Side-chain changes in an antibody Fv designed against a Pseudomonadota ferredoxin

Ferredoxin target: MTTLTPESAQTTMTTMTVMPSGKSYEVATGTTLLKALQSVGEPIKSKCGGEAKCEACHVFVTSGRKTLSKIRPAENEKLDGMVGISSNSRLACQAVLGTEPITVELIA

Starting Fv: VH: QVQLVQSGAEVKKPGASVKVSCKASGYTFTGHNMNWVRQAPGQGLEWMGDIDPKIGLAQYDKKFQGRVTMTRDTSISTAYMELSRLRSDDTAVYYCAREYFEEDQPLGMDVWGQGTTVTVSS VL: DIQMTQSPSFLSASVGDRVTITCRASQGISKALAWYQQKPEKAPKRLIYAASNLDSGVPSRFSGSGSGTEFTLTISSLQPEDFATYYCQQSYDNVLTFGQGTKLEIK

Backbone model:
């Protein structure tokens, strides 16, 4: 049998490139973008502890955004009420990393 | 016809693992999230987590974090849920359920598997 | 996590009665709510999505209403086959949650 499901595929890494710093990091899939950014020391803010109740963790995902978790109504409604939004906008606390590389632009 | 067919009943001892399969047919498997929901005898429905089968992205309820793994094989349209370090209070019926997304909007779980009974006894 | 609280937990009613089950969310969830029916030994079946949209094949005696934190499921004229447990469920955030259920018994 050649169709085994990997039993050890619980932690997979992907590449996160952060702008404007230009640095690239290997980060775990299945974690939020906020936690990934915090774990590597990039300057990302959060006022609400990751509950999609604030605007502080807003980022632009300029490459690879399709690998991120789908936007749910909580995040979408918060984004819809914000200034400076684009089609690339995500709240980092709500965006869960998938397996493909991403590029994230932090807002100064 | 949209259908989810789950693997058969399991009897396990505490400390073991169980892996339940859910084979989908009748729709584009990668287009919708697959959820796992369990129900202990006489109890309500408890969401365990989901997987986006297109990208392999799984998310879990915190109570199962570290014990559950959700995977899929897109070549056979099958989702899997594995629960490790089983306890007697893991005895339940485990369901897979498709969360229907219309233009990226979630509309709830419109199709359910028949359920898989997992009994954990010492 | 968004807590979903159903009321009542148990309900006994006669055929032909109008029955209302309520579901309260611990925070606003807009209309991101579904209702399910579960009969003994069976998987749940979606009845209503987006708070008020009746699923295909569901009898017109079922209806849903509400937005924000308060939601209702109404059965306008109870039938014998409506004996079941009913659940609400939110899909508003990444962690999905169900109400505790309402068991409807036919007198």
């Amino acid at each position: 049998m050649t169709t085994l499901t990997p039993e050890s595929a619980q932690t997979t890494m992907t590449t996160m490139t952060v702008m404007p710093s230009g640095k690239s990091y290997e980060v775990a899939t299945g974690t939020t973008l906020l936690k990934a950014l915090q774990s590597v020391g990039e300057p990302i803010k959060s006022k609400c502890g990751g509950e999609a109740k604030c605007e502080a963790c807003h980022v632009f995902v300029t490459s690879g955004r399709k690998t991120l978790s789908k936007i749910r109504p909580a995040e979408n409604e918060k984004l819809d009420g914000m200034v400076g939004i684009s089609s690339n906008s995500r709240l980092a606390c709500q965006a869960v990393l998938g397996t493909e590389p991403i590029t994230v632009e932090l807002i100064a | 016809q949209v259908q989810l067919v789950q693997s058969g009943a399991e009897v396990k001892k505490p400390g073991a693992s169980v892996k339940v399969s859910c084979k989908a047919s009748g729709y584009t498997f990668t287009g919708h999230n697959m959820n796992w929901v369990r129900q202990a005898p006489g109890q309500g429905l408890e969401w365990m987590g989901d997987i986006d089968p297109k990208i392999g992205l799984a998310q879990y309820d915190k109570k199962f974090q570290g014990r559950v793994t959700m995977t899929r094989d897109t070549s056979i349209s099958t989702a899997y849920m594995e629960l490790s370090r089983l306890r007697s209070d893991d005895t339940a019926v485990y369901y897979c359920a498709r969360e229907y997304f219309e233009e990226d909007q979630p509309l709830g779980m419109d199709v359910w598997g028949q359920g898989t009974t997992v009994t954990v006894s010492s | 996590d968004i807590q979903m609280t159903q009321s009542p937990s148990f309900l006994s009613a006669s055929v032909g009665d109008r029955v209302t089950i309520t579901c309260r969310a611990s925070q606003g969830i807009s209309k991101a709510l579904a209702w399910y029916q579960q009969k003994p030994e069976k998987a749940p079946k979606r009845l209503i999505y987006a708070a008020s949209n009746l699923d295909s094949g569901v009898p017109s005696r079922f209806s849903g209403s509400g937005s924000g934190t308060e939601f209702t499921l109404t059965i306008s004229s109870l039938q014998p086959e409506d004996f079941a447990t009913y659940y609400c469920q939110q899909s508003y955030d990444n962690v999905l949650t169900f109400g505790q259920g309402t068991k409807l018994e036919i007198k």

Numbering is sequential along each chain and follows no antibody scheme. Binder residues are marked VH or VL, and unmarked residues belong to ferredoxin. All structures and binding effects described here are computed estimates that await experimental confirmation.

The site centres on a basic loop between two short helices. In the starting complex, Lys70 forms a salt bridge with VH Asp52, hydrogen-bonds to VH Asn33 and lies against VH Phe101. Arg72 pairs with VH Asp50 and VH Glu99 and also bonds to the backbone of VL Ser91. On one flank, CDR-H2 covers Thr67, Ser69 and Val96. On the other, VL Tyr92 rests on Pro73, Ala74 and Glu77.

Mutant 1. If the binder is given VL p.Tyr92Ile and VL p.Asn94Asp, it is expected to bind ferredoxin less well. In the parent CDR-L3, the tyrosine hydrogen-bonds to Glu77 and the asparagine to the Gln94 backbone. The mutant cannot be placed reliably, so its contacts are unknown. Both changes remove a side-chain hydrogen-bond donor, and either could be responsible. The starting Fv remains the parent.

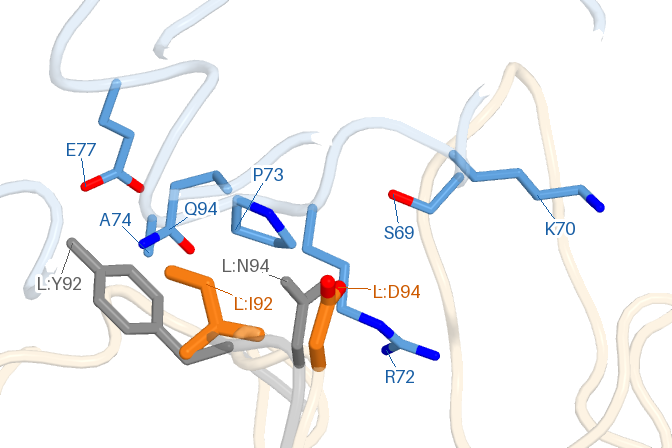
VL p.Tyr92Ile and VL p.Asn94Asp overlaid on the parent pose near Pro73, Glu77 and Gln94, with old side chains gray, new ones orange and target residues blue. Only one of the repeated predictions is pictured each time, with dashes for its possible hydrogen bonds; the text counts only contacts that most of the models share.

Mutant 2. The combination of VH p.Ile55Trp and VL p.Tyr92Phe looks neutral for predicted binding. The pose, however, is different: VH position 55, in CDR-H2, leaves Thr67, and its new indole bonds to Asn76 and lies against Leu79 and Ile85. VL Phe92 holds none of the tyrosine's contacts steadily. Gains at one position may offset losses at the other. Neither change is kept.

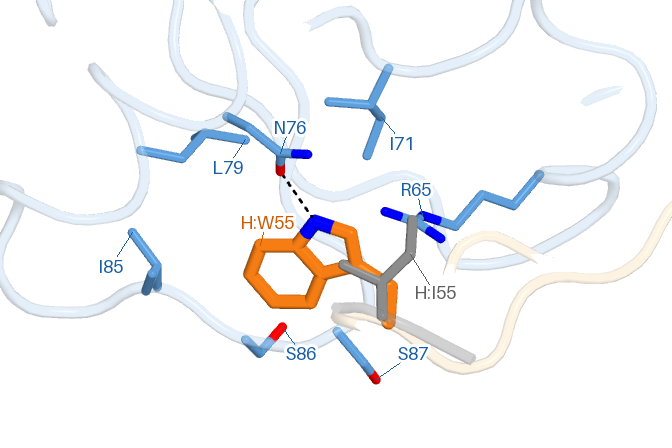
VH p.Ile55Trp near Asn76, Leu79 and Ile85, with the parent overlaid on the mutant pose.

Mutant 3. Our model suggests that VH p.Lys54Arg with VH p.Leu57Tyr greatly enhances recognition of ferredoxin. Both lie in CDR-H2. Where the lysine has no stable partner, VH Arg54 bonds to the backbone of Thr67 and Leu68, a role suited to the several donors of a guanidinium group. VH Tyr57 keeps the leucine's contact with Val96 but not Ser69. The pose shifts, bringing VH Ile55 onto Val96 and breaking the bridge between VH Asp52 and Lys70. This comparison cannot divide the credit, and both changes pass into the new parent.

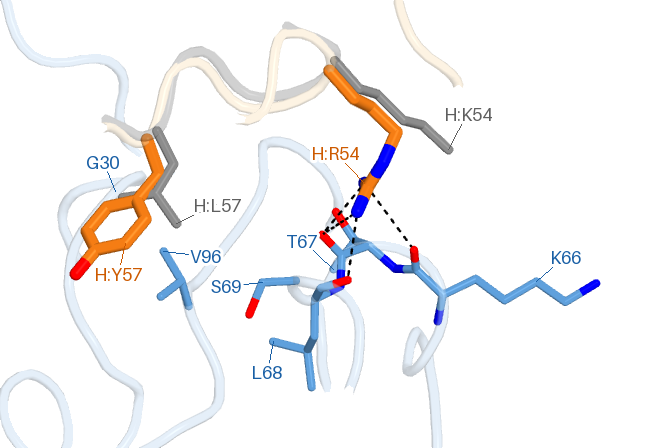
VH p.Lys54Arg and VH p.Leu57Tyr near Thr67, Leu68 and Val96, with the earlier binder overlaid on the mutant pose.

Mutant 4. Per the model, VL p.Tyr92Glu probably lowers affinity. The glutamate still meets Pro73 and Ala74 and preserves the main-chain bond to Ala74. However, the hydrogen bond to Glu77 gives way to two neighbouring carboxylates, whose repulsion plausibly explains the decline. The parent retains tyrosine.

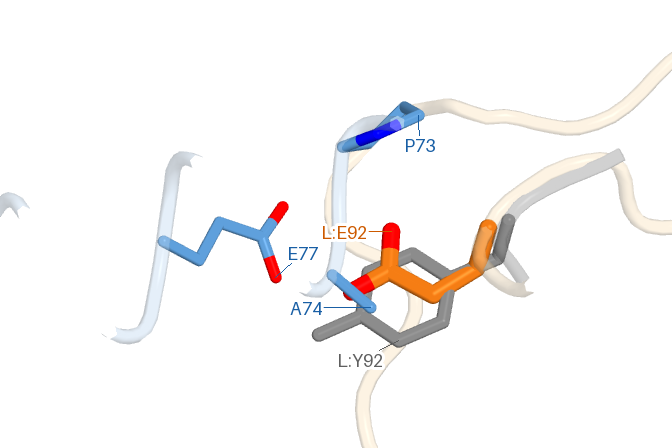
VL p.Tyr92Glu beside Pro73, Ala74 and Glu77.

Mutant 5. The binder carrying VH p.Asn33Ala and VH p.Tyr57Leu is predicted to underperform the parent by a wide margin. In the parent, VH Asn33 of CDR-H1 only grazes Arg72, while VH Tyr57 sits on Val96. No dependable pose emerges for the mutant, so the loss could reflect the missing amide, the missing ring or both. The pair is discarded.

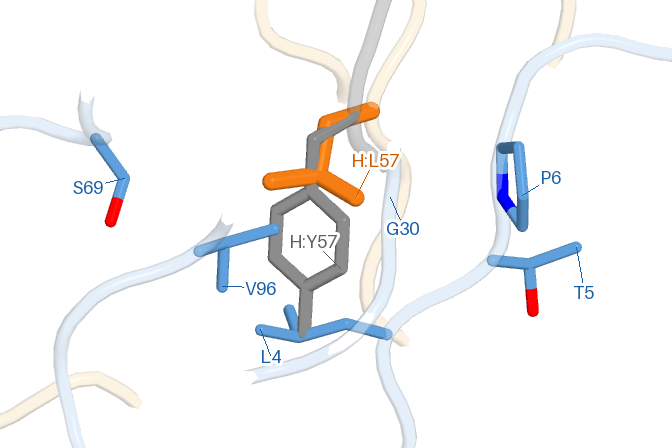
VH p.Tyr57Leu with Pro6, Gly30, Ser69 and Val96.

Mutant 6. Predicted affinity for VH p.Gln105Met shows no real departure from the parent. This CDR-H3 glutamine brushes Pro73 and Asn76, and methionine brushes Pro73 alone. The position seems too peripheral for an exchange of amide for thioether to matter. Glutamine stays.

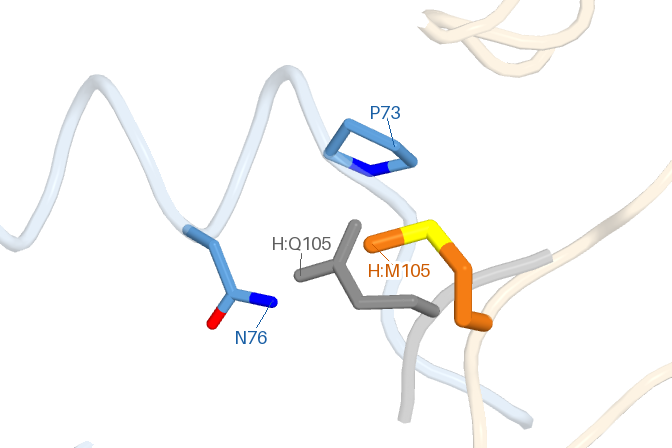
VH p.Gln105Met near Pro73 and Asn76.

Mutant 7. Given VL p.Ala32Leu, the binder is predicted to bind ferredoxin less tightly. The larger CDR-L1 side chain turns a marginal contact with Pro73 into full packing. Elsewhere, VH Pro106 and the VL Asp93 backbone engage Arg72 and VH Gln65 reaches Met1, but VH Asp50 loses its salt bridge to Arg72. That charge pair may be worth more than the added contacts. Alanine is retained.

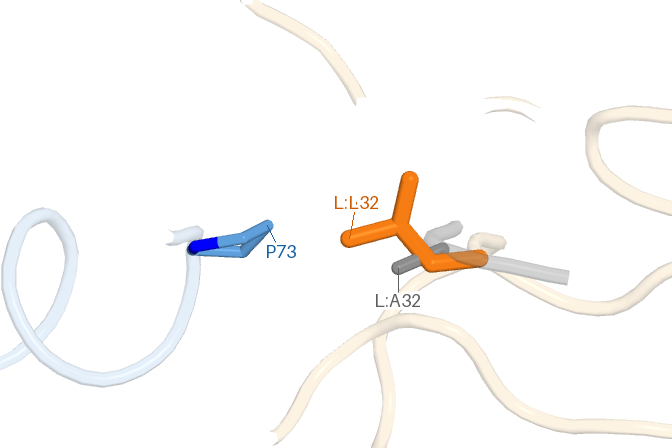
VL p.Ala32Leu next to Pro73.

Mutant 8. The VH p.Glu99Trp mutant looks like a large step backward in predicted binding. The parent's CDR-H3 glutamate forms a salt bridge with Arg72, which a bulky, neutral indole cannot reproduce. Lost charge pairing and crowding are both plausible causes, although the mutant's pose is too uncertain to show either. The change is dropped.

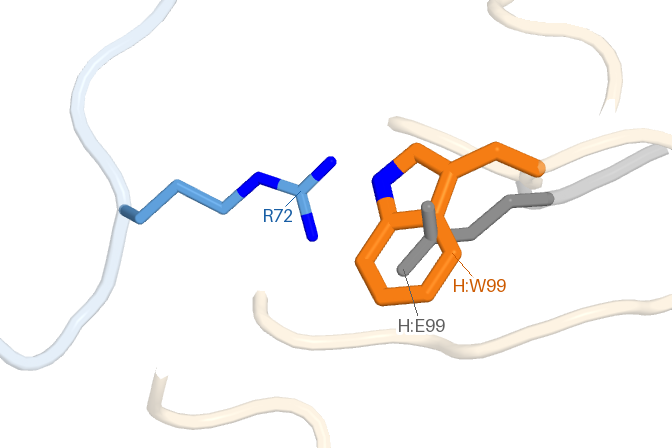
VH p.Glu99Trp beside Arg72.

Mutant 9. Our model suggests that VH p.Gln105Arg with VL p.Ser30Glu hinders recognition. The arginine finds no lasting partner, giving up the glutamine's light touch on Pro73 and Asn76. In CDR-L1, a serine at the edge of Glu77 becomes an acid close to it. The resemblance to mutant 4 points to repulsion, though the two changes are not separated. The parent stands.

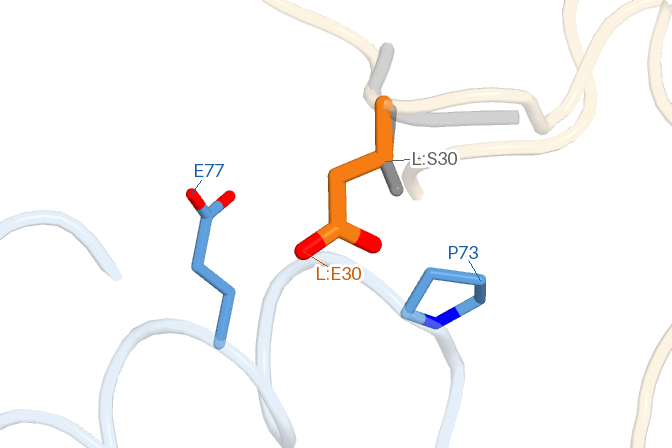
VL p.Ser30Glu near Pro73 and Glu77.

Mutant 10. Per the model, VH p.Asp52Glu with VL p.Asp93Gln probably lowers affinity sharply. VH Asp52 only skims Ser69 in this parent, whereas the longer glutamate lies against Ser69 and Lys70 and bonds to the Lys70 backbone. VL position 93, in CDR-L3, stays at the fringe of Arg72 and Ala74. The pose shifts, perhaps to accommodate the extra methylene, but the contacts alone do not explain the loss. Neither change is adopted.

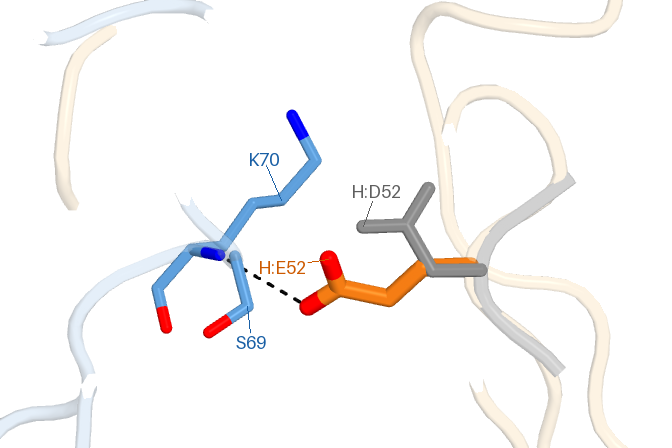
VH p.Asp52Glu with Ser69 and Lys70.

Mutant 11. Predicted affinity for VH p.Gly56Asn with VL p.Asp55Ala shows an improvement over the parent. The new CDR-H2 asparagine makes only glancing contact with Gln10, and VL position 55, in CDR-L2, has no stable target contact before or after. Meanwhile, the salt bridge from VH Asp52 to Lys70 returns. The benefit may therefore be indirect, and it cannot be assigned to either change alone. Both are carried forward.

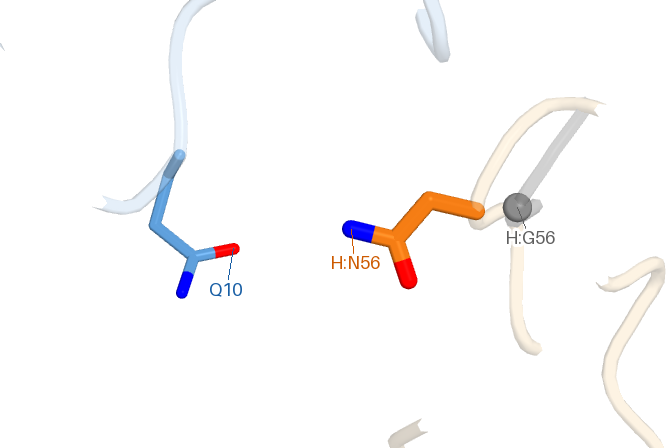
VH p.Gly56Asn near Gln10.

Mutant 12. If the binder is given VH p.Tyr57Leu alone, it is expected to bind far less well. Tyrosine spans Gly30 and Val96, whereas leucine contacts Ser69 and Val96, and nearby VH Ile55 loses its hold on Gly98. The ring apparently reaches surface that leucine cannot and may help seat CDR-H2. This reversion isolates the value of VH Tyr57 in the current parent, which keeps it.

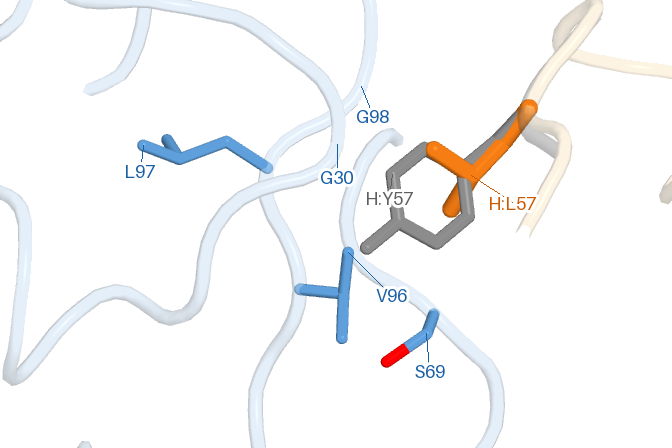
VH p.Tyr57Leu near Gly30, Ser69, Val96 and Gly98, with the parent overlaid on the mutant pose.

Mutant 13. The mutant with VH p.Gly31Glu and VL p.Asp93Val looks about level with the parent in predicted binding. VH position 31, in CDR-H1, remains at the margin of Lys70, and its new acid forms no salt bridge. VL Val93 grazes Arg72 and Ala74 as the aspartate does. Merely placing an acid near the basic loop seems insufficient, and the parent is unchanged.

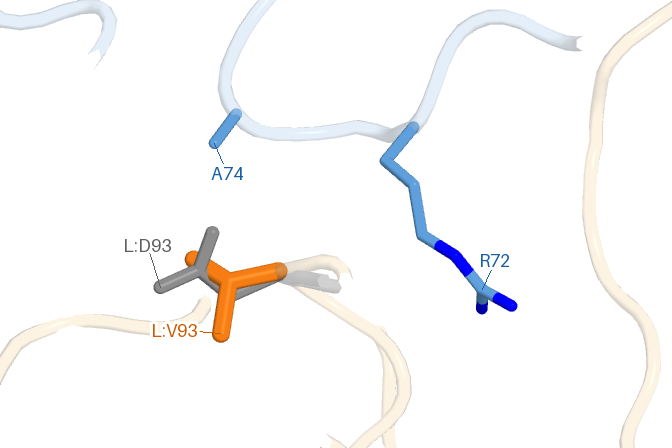
VL p.Asp93Val beside Arg72 and Ala74.

Mutant 14. Our model suggests that VH p.Phe101Trp enhances recognition. The CDR-H3 phenylalanine rests on Lys70 alone, while tryptophan extends across Lys70, Ile71 and Arg72. Lysine and arginine have long aliphatic stems, and the broader ring probably buries more of this loop while leaving its charged tips paired. This mutant becomes the parent.

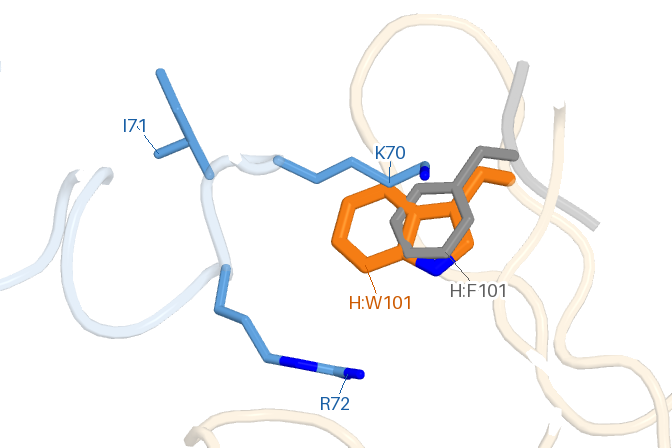
VH p.Phe101Trp with Lys70, Ile71 and Arg72.

Mutant 15. Per the model, VH p.Trp101Asp with VL p.Asp93Gln probably causes a large fall in affinity. The aspartate gains a salt bridge to Lys70 but leaves Ile71 and Arg72. As the pose shifts, VH Asn33 and VH Asp52 lose their bonds to Lys70. New bonds from the VH Gly31 backbone to Lys70 and from VH Arg54 to the Lys66 backbone apparently fail to compensate. VL Gln93 remains peripheral, but it also occurs in mutant 10, so its contribution cannot be excluded. Both changes are set aside.

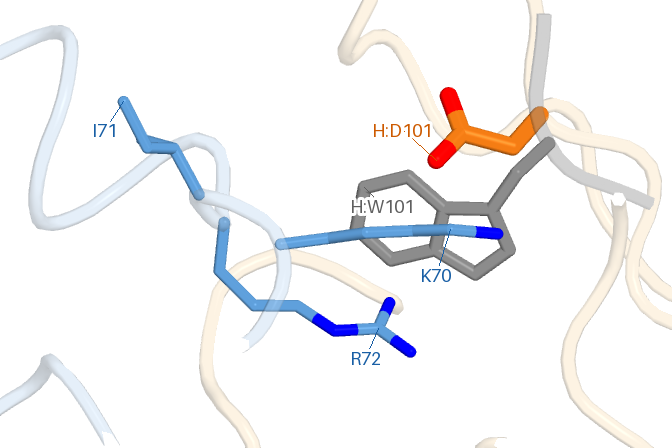
VH p.Trp101Asp with Lys70, Ile71 and Arg72.

Mutant 16. The binder carrying VH p.Pro106Val and VL p.Tyr92Trp is expected to underperform the parent. In CDR-H3, valine meets Pro73 as proline does. VL Trp92 preserves the tyrosine's packing and the main-chain bond to Ala74, but lacks the hydrogen bond to Glu77. That loss is a plausible cause, as is a looser loop without proline. The parent is retained.

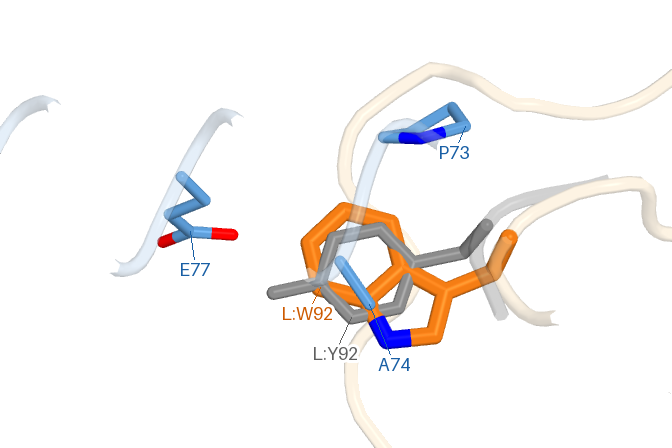
VL p.Tyr92Trp beside Pro73, Ala74 and Glu77.

Mutant 17. Predicted affinity for VH p.Ile55Leu with VL p.Val95Ile is essentially that of the parent. Leucine still covers Ser69 and Val96, though no longer Gly98, and VL position 95 in CDR-L3 has no persistent target contact in either form. These conservative exchanges appear tolerated together, but neither is carried forward.

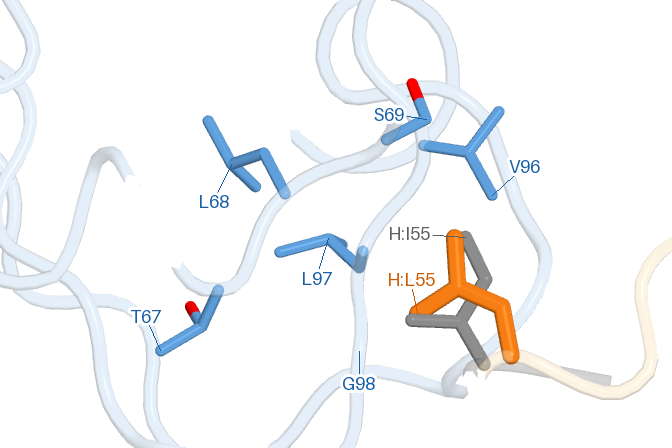
VH p.Ile55Leu near Ser69, Val96 and Gly98.

The best design overall is mutant 14, which is predicted, with a confidently modelled interface, to bind far better than the starting Fv. It carries VH p.Lys54Arg, VH p.Gly56Asn, VH p.Leu57Tyr, VH p.Phe101Trp and VL p.Asp55Ala.

Final Fv: VH: QVQLVQSGAEVKKPGASVKVSCKASGYTFTGHNMNWVRQAPGQGLEWMGDIDPRINYAQYDKKFQGRVTMTRDTSISTAYMELSRLRSDDTAVYYCAREYWEEDQPLGMDVWGQGTTVTVSS VL: DIQMTQSPSFLSASVGDRVTITCRASQGISKALAWYQQKPEKAPKRLIYAASNLASGVPSRFSGSGSGTEFTLTISSLQPEDFATYYCQQSYDNVLTFGQGTKLEIK

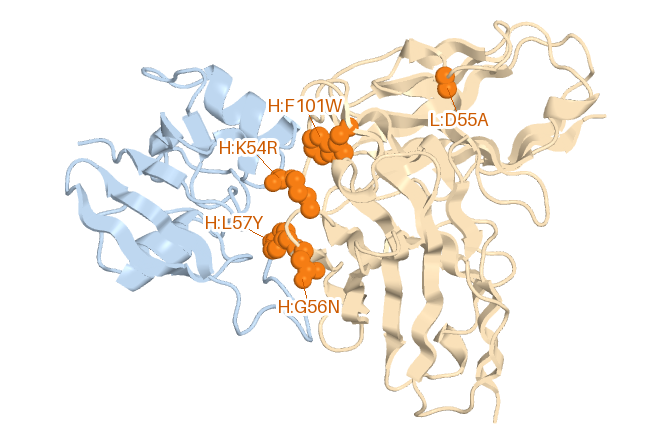
The whole final complex, with ferredoxin pale blue, the Fv pale orange and side chains that differ from the start as orange spheres.

Against this ferredoxin, the predictions favor a binder that both pairs with and covers the basic loop. VH Asp50 and VH Glu99 supply acids for Arg72, while VH Asp52 and the VH Asn33 amide hold Lys70. VH position 101 does best with a broad aromatic ring, tryptophan outranking phenylalanine.

On the CDR-H2 flank, the predictions favor tyrosine at VH 57 over Gly30 and Val96, with a branched hydrophobic residue at VH 55. Arginine at VH 54 bonds to the Thr67 and Leu68 backbone, although its separate worth is untested. On the opposite flank, they favor tyrosine at VL 92, which combines packing with a hydrogen bond to Glu77, and a small residue at VL 32 beside Pro73.

The same predictions argue against acids near Glu77, against removing the rings at VH 57 and VH 101, and against added bulk that disturbs the salt bridges to Arg72. Extra contacts appear most useful when they leave those bridges intact.